Interviewer: The target is an iron-requiring acireductone dioxygenase from Rhipicephalinae ticks: MVPKPDNKLTAWYVNEPDKVLDAQRIKQIIGDGAEFYETSSYEDAVAVLECIRQRKKIRYEDRLHLSPHKDDYVSMTDMFRREHKHPDEEVRYFERGTGFLDVRDKSDRWLRVQVQAGHLLVLPPQIYHRFSPATQQEEIVVHRLFEDVDTWTADFRDEEGDSSN

The starting binder is a nanobody: DVQLVESGGGLVQPGGSLRLSCAASGFNFPKYTMGWFRQAPGKEREFIGAIKRPFSNIFYAVSVKGRFTISRDNSKNTLYLQMNSLRPEDTAVYYCAASRGERFRDEKYGYWGQGTLVTVSS

Here is the predicted structure of the unmutated complex.
Amino acid sequence: MVPKPDNKLTAWYVNEPDKVLDAQRIKQIIGDGAEFYETSSYEDAVAVLECIRQRKKIRYEDRLHLSPHKDDYVSMTDMFRREHKHPDEEVRYFERGTGFLDVRDKSDRWLRVQVQAGHLLVLPPQIYHRFSPATQQEEIVVHRLFEDVDTWTADFRDEEGDSSN
Amino acid sequence: DVQLVESGGGLVQPGGSLRLSCAASGFNFPKYTMGWFRQAPGKEREFIGAIKRPFSNIFYAVSVKGRFTISRDNSKNTLYLQMNSLRPEDTAVYYCAASRGERFRDEKYGYWGQGTLVTVSS
């Protein structure tokens, strides 16, 4: 059973929201090591995740649940909105909800990738990014897969002197 | 004095279940990231999983995901490991560990328990 490619991954530069980019263009911008999968069911996602686990030597996973009904929603979303990077590549599978994964391109511009349930993304190491739910009431469930437990720890970007918007 | 004391180890048949406890004292338990490790004879210590501070997410090694559940009770200063569907390869000494930060890789700076033996054998 092969996933259908009808769950389109889209993005736009935050300064140019009317110019919507497709997955092919997103991959060109982010560069080598970026991978995107548009799965149609949890069963399809499990098959892709198993291949990734073996190919990427994944040893650790978590399941992140951002819920506006939990006491930690504001503090968790505030932390994820802070620009950060990880030393190794990170795999994210979105089980539930819609959000914005913003990624710095090579010119340090924000590319906003709209992610939703069924999307699976592989982010290259050392790429600055941030994340927010689509709304303040959006519930997000995301699975994150790592080779090393220290990928779990974010390296936050120094705000002094940087050009982030 | 910081103390982490594991208990609940023992002999169990394959497919069985076991619940480990780690009683903590001498530090501000709710502020620490708490984790489980194991070491099989002749092998290096393996990280099993952790409950990260300050958030409620829990992560696991893929070797135990779906079979093991980590939880904590801050009112009792106790960390738990519920182990289900046990296999012979789960045989090891199980250690709890505490870190003020988010890392367990630098063992010189973390706190460790004495371990409790789990044997999975028919």

Where do they meet?

Designer: Every structure and binding outcome here is computed, not measured. Numbering is sequential along each chain, without an antibody scheme.

The binder's framework lies along a target strand, its Tyr60 and Val62 making backbone hydrogen bonds with target Glu61 and Arg59. Binder Phe59 rests against target Asp62, Val149 and Trp152. CDR2 covers target Leu64, Met76, Met79 and Trp152, while CDR3 reaches the target's acidic Asp148 and Asp150.

Interviewer: Characterise the outcome of mutating binder Lys52 to Glu, in CDR2.

Designer: Predicted binding is impaired. The lysine lies against target Trp152, whereas the glutamate variant cannot be placed reliably. Negative charge may be unwelcome at this acidic site.

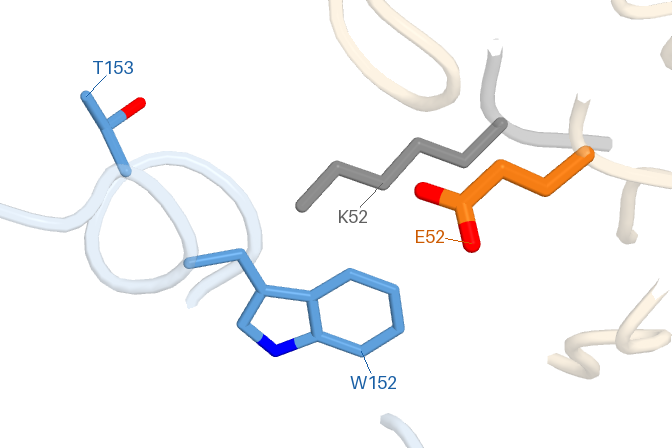
Lys52 to Glu beside target Trp152 and Thr153, with the old side chain gray, the new one orange and target residues blue. Here and below, any dashes link polar atoms that lie close in one sampled model; some don't hold up in repeat predictions, and the text doesn't count them.

Interviewer: Would you expect Ala50 to Leu, also in CDR2, to help engagement?

Designer: No, it should hinder it. The alanine has no steady target contact, and leucine leaves the binding position uncertain. Perhaps there is too little room.

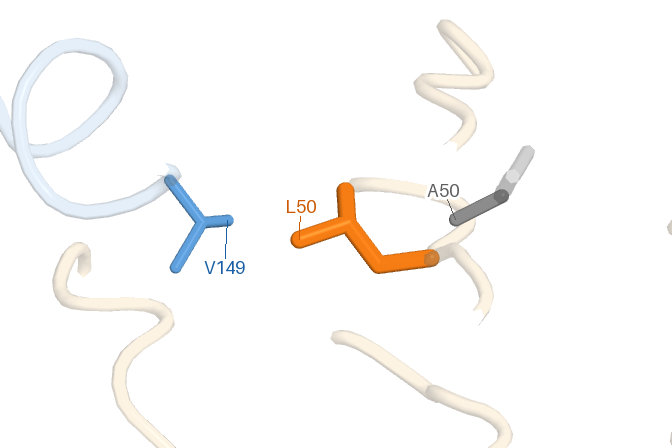
Ala50 to Leu near target Val149.

Interviewer: Would Phe55 to Val in CDR2, framework Phe59 to Tyr and Arg105 to Glu in CDR3 destabilise the complex?

Designer: Yes, it is predicted to be less stable, with no dependable pose. Binder Phe55 ordinarily covers target Ser75, Met76 and Met79, and binder Arg105 forms salt bridges with target Asp148 and Asp150. Lost packing and charge repulsion are plausible, but the three mutations cannot be separated.

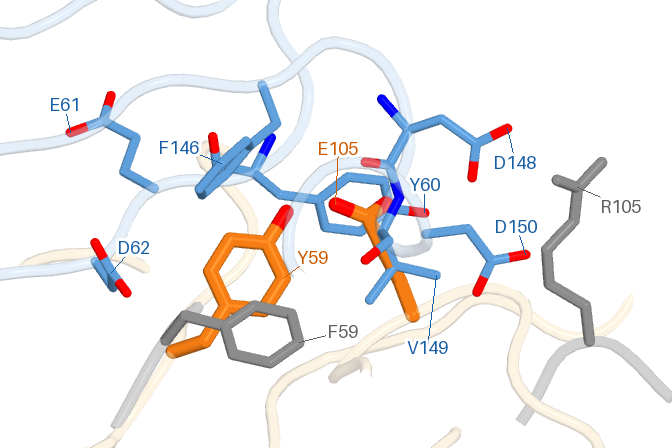
Phe59 to Tyr and Arg105 to Glu, laid onto the earlier pose, with target Asp62, Asp148, Val149 and Asp150.

Interviewer: Might the Lys52 to Ser variant bind more poorly?

Designer: Yes, poorer binding is expected, and no clear docking emerges. Serine is neutral, so adding an acid is probably not the only way to upset this contact with target Trp152.

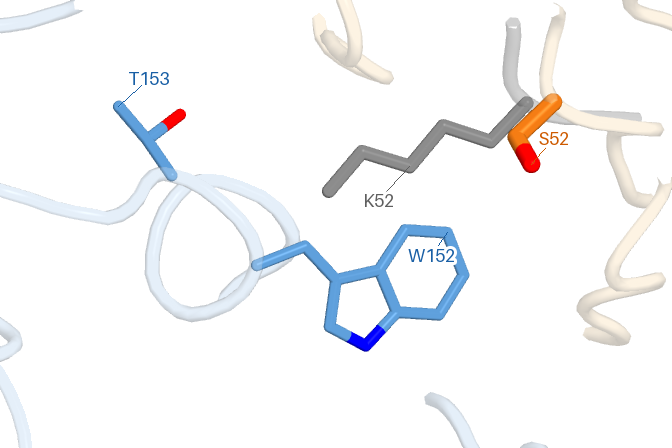
Lys52 to Ser beside target Trp152 and Thr153.

Interviewer: Suppose Asn57 to Asp in CDR2, Phe59 to His and Glu102 to Ser in CDR3 were present. Would it be a poorer binder?

Designer: Yes, a poorer one by prediction, with uncertain placement. Binder Asn57 originally hydrogen-bonds to target Asp62, which aspartate might repel. Histidine offers less nonpolar surface than phenylalanine, while binder Glu102 only grazes target Trp152 and Thr153. No single mutation can be blamed.

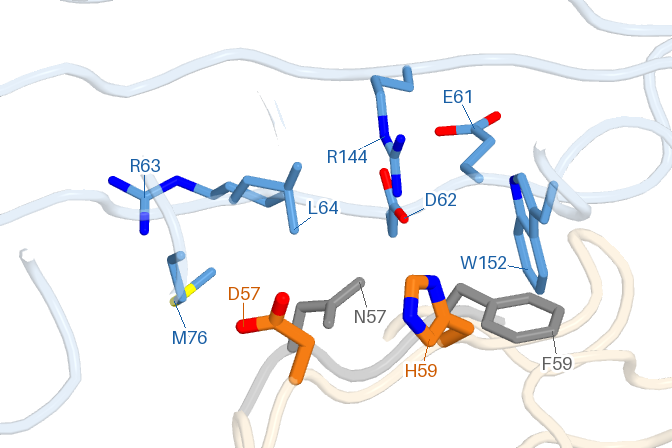
Phe59 to His and Asn57 to Asp near target Asp62, Leu64 and Trp152.

Interviewer: Are Pro30 to Ser in CDR1, Lys52 to Asp and Asn57 to Ile worth making together?

Designer: Probably not; binding is predicted to fall. Binder Pro30 has no steady contact, and the variant's pose is unreliable. Replacing the lysine beside target Trp152 is a suspect, given the earlier trials.

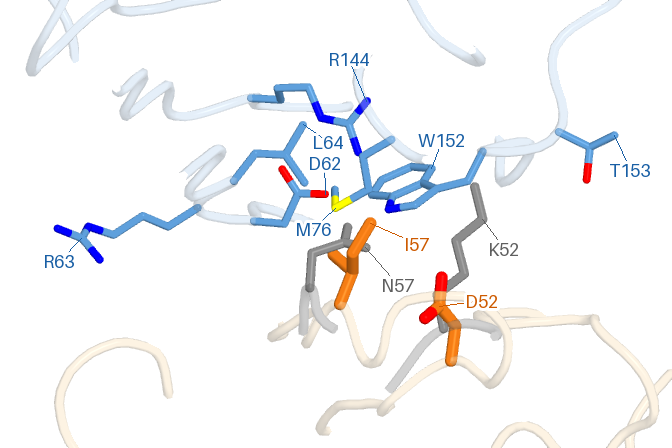
Asn57 to Ile and Lys52 to Asp near target Asp62, Leu64 and Trp152.

Interviewer: Characterise Asn57 to Ile alone.

Designer: Predicted binding improves, and this becomes the incumbent, the design that subsequent trials build on and are compared with. Isoleucine gives up the hydrogen bond to target Asp62, keeps target Leu64 and gains target Met76 and Trp152. This hydrophobic patch apparently rewards packing over that polar bond. The previous loss therefore probably involves one or both accompanying mutations.

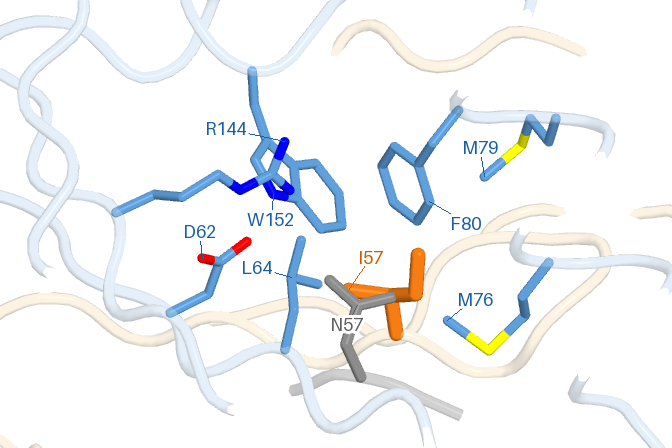
Asn57 to Ile among target Asp62, Leu64, Met76 and Trp152.

Interviewer: Would Phe55 to Ser, Ile57 to Leu and Glu102 to His help engagement?

Designer: No, they should hinder it greatly, leaving no trustworthy pose. Serine removes the ring from target Met76 and Met79, and leucine reshapes the neighbouring side chain. Histidine replaces a residue that, in the incumbent, makes a backbone hydrogen bond to target Thr153. Any could contribute.

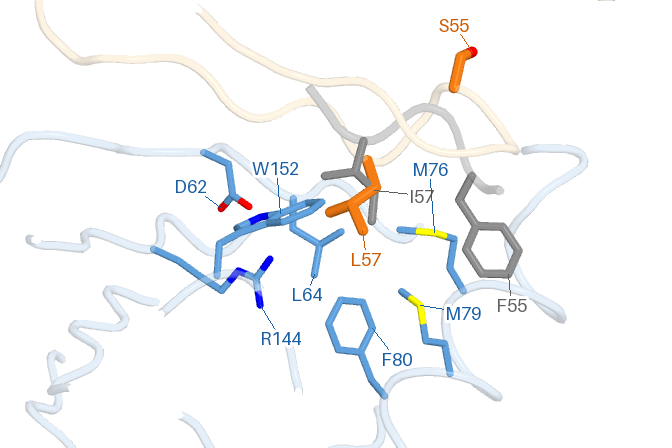
Ile57 to Leu and Phe55 to Ser near target Leu64, Met76 and Met79.

Interviewer: With Ile57 in the binder, would Lys52 to Glu destabilise the complex?

Designer: Yes, destabilisation is predicted. Glutamate still lies against target Trp152, but binder Phe104 loses its contact with target Val149. Merely reaching the tryptophan seems insufficient.

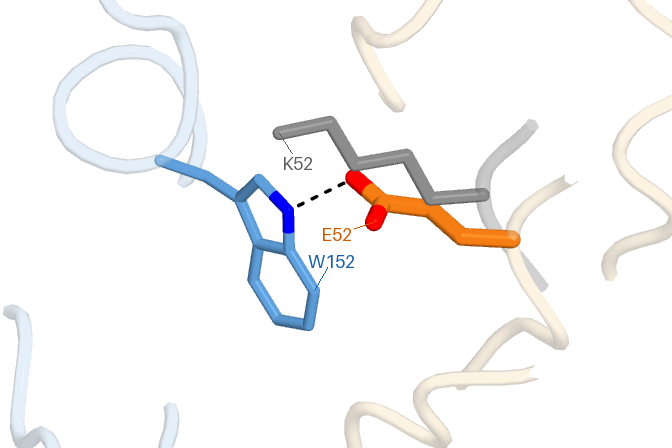
Lys52 to Glu beside target Trp152.

Interviewer: Might Phe55 to His, Phe59 to Tyr and CDR3's Arg100 to Tyr weaken binding?

Designer: Yes, much poorer binding is expected, without a settled pose. Binder Arg100 only brushes target Ser164, whereas both phenylalanines cover largely nonpolar surface. More polar rings may suit it badly, though this trial isolates neither.

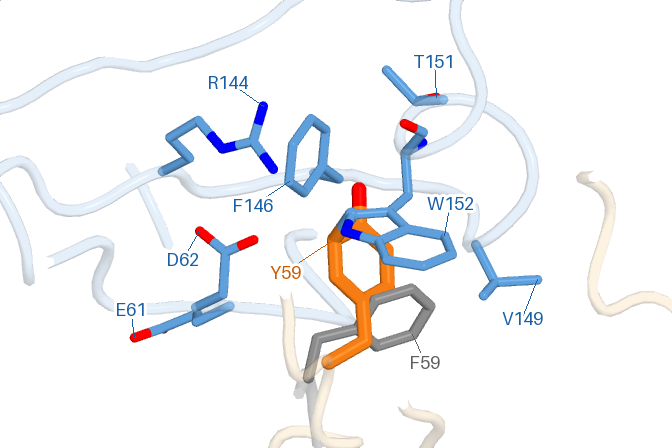
Phe59 to Tyr among target Asp62, Phe146, Val149 and Trp152.

Interviewer: Suppose CDR3 carried Ser99 to Thr. Would the binder be poorer?

Designer: No, it is predicted to be better, and Thr99 joins Ile57 in the incumbent. Neither serine nor threonine steadily touches the target, so contacts do not explain the gain.

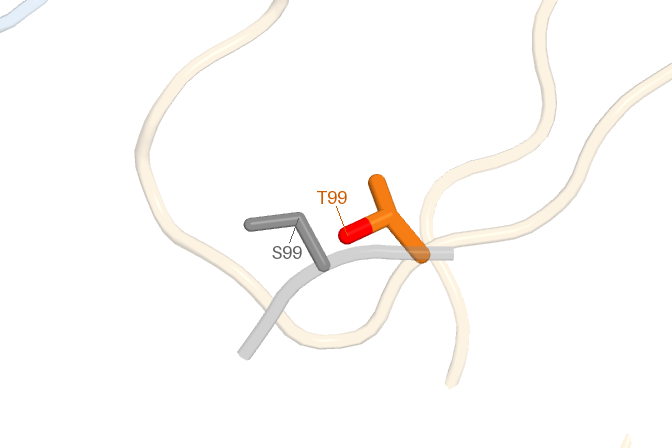
Ser99 to Thr, with no target residue close enough to draw.

Interviewer: Is Glu102 to Asp worth it?

Designer: Not for binding; little change is expected, so the incumbent stays. Either acid only skims target Thr153.

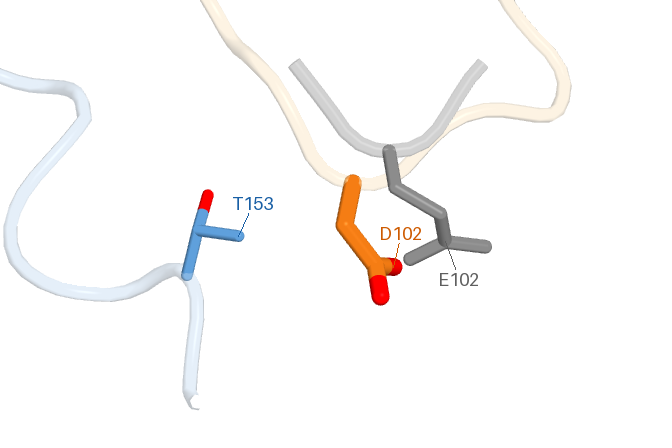
Glu102 to Asp beside target Thr153.

Interviewer: Characterise the outcome of Lys52 to Tyr.

Designer: Modelled binding is impaired. Tyrosine keeps the contact with target Trp152, yet an aromatic ring apparently cannot stand in for lysine.

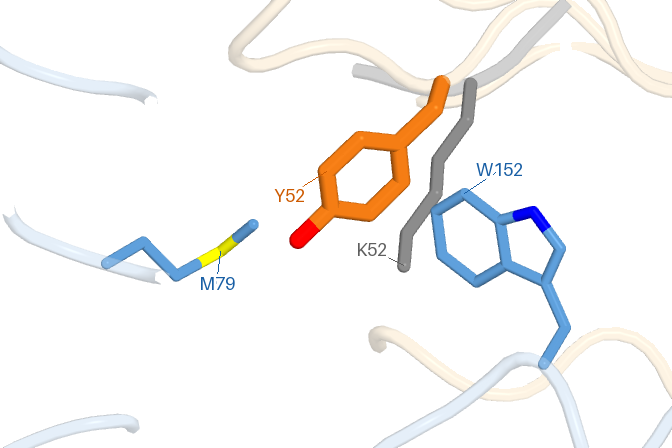
Lys52 to Tyr near target Met79 and Trp152.

Interviewer: Would Lys52 to Glu, Glu102 to Asp and Arg105 to Ser help engagement?

Designer: No, they should hinder it severely, and the docking becomes doubtful. The binder loses the lysine against target Trp152 and the arginine bridging target Asp148 and Asp150. A more negative binder plausibly suits this acidic surface poorly.

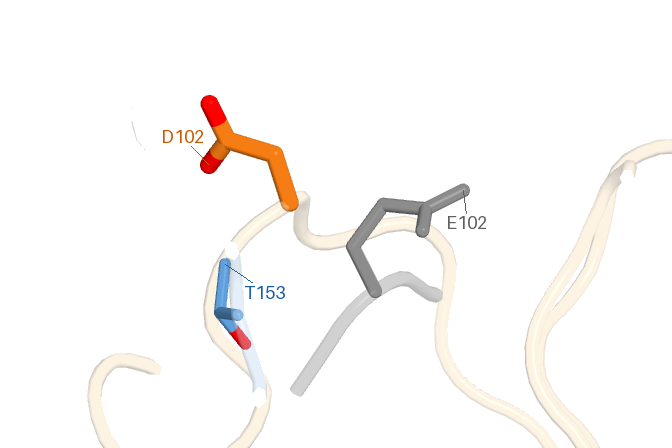
Glu102 to Asp, one of this trial's mutations, beside target Thr153.

Interviewer: Would Lys52 to Met destabilise the complex?

Designer: Yes, a large destabilisation is predicted. Methionine resembles lysine in length and still meets target Trp152. Every replacement tried here removes the positive charge, which suggests that it matters, although no salt bridge appears and contacts do not explain the size of this loss.

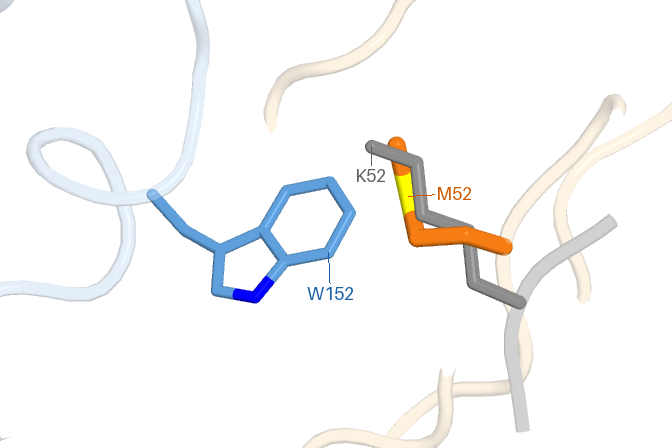
Lys52 to Met beside target Trp152.

Interviewer: Might Phe59 to Asn, with Arg103 to Asn and Phe104 to Pro in CDR3, bind more poorly?

Designer: Yes, far poorer binding is expected, with no convincing placement. In the incumbent, binder Phe59 spans target Tyr60, Glu61, Asp62, Phe146, Val149 and Trp152, while the other two touch only lightly. Losing that ring is a likely cause, but proline could also distort the loop.

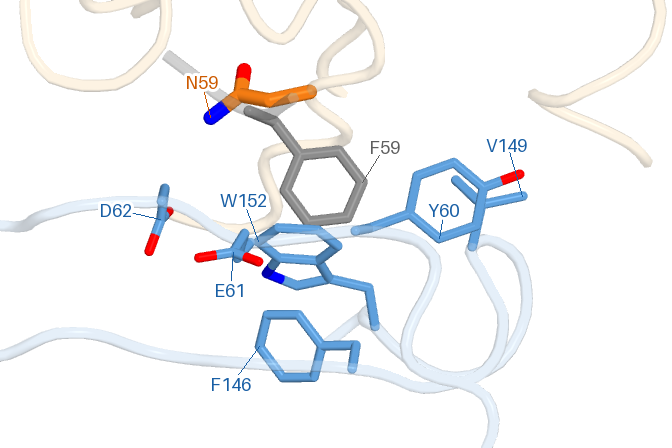
Phe59 to Asn among target Tyr60, Phe146, Val149 and Trp152.

Interviewer: Suppose Thr33 to Asn in CDR1, Arg100 to Leu and Glu102 to Asp were present. Would the binder be poorer?

Designer: No, it is predicted to be far better, and all three enter the incumbent. Where glutamate only grazes target Thr153, binder Asp102 now packs against it and makes a backbone hydrogen bond. Binder positions 33 and 100 have no steady contact before or after. Since Glu102 to Asp alone changes little, the gain seems to need at least one of the others, perhaps through loop shape.

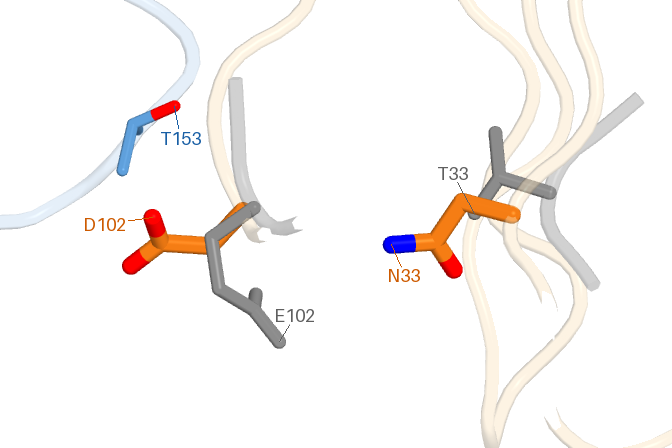
Glu102 to Asp and Thr33 to Asn, with target Thr153.

Interviewer: Which design is best overall?

Designer: The one carrying Thr33 to Asn, Asn57 to Ile, Ser99 to Thr, Arg100 to Leu and Glu102 to Asp. Its interface is confidently modelled, and its predicted binding is far better than at the start.

Its sequence is: DVQLVESGGGLVQPGGSLRLSCAASGFNFPKYNMGWFRQAPGKEREFIGAIKRPFSIIFYAVSVKGRFTISRDNSKNTLYLQMNSLRPEDTAVYYCAATLGDRFRDEKYGYWGQGTLVTVSS

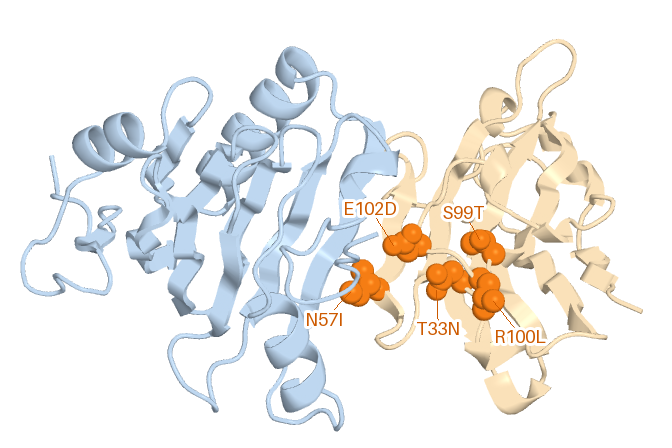
The final complex, with the target pale blue, the binder pale orange and side chains that differ from the start as orange spheres.

Interviewer: What does this target want from a binder?

Designer: The predictions favor a hydrophobic centre: binder Ile57 against target Leu64, Met76 and Trp152, flanked by phenylalanines at binder positions 55 and 59. They also favor binder Lys52 beside target Trp152, a small residue at binder position 50, and binder Arg105 facing target Asp148 and Asp150. Support for the phenylalanines and arginine comes only from contacts and combined mutations.

Around that centre, the best design keeps the framework's backbone pairing with target Arg59 and Glu61. The predictions favor binder Thr99, along with Asn33, Leu100 and Asp102 as a set. They disfavor replacing binder Lys52, putting leucine at position 50, and combinations that make the phenylalanines smaller or more polar or remove the charge at position 105.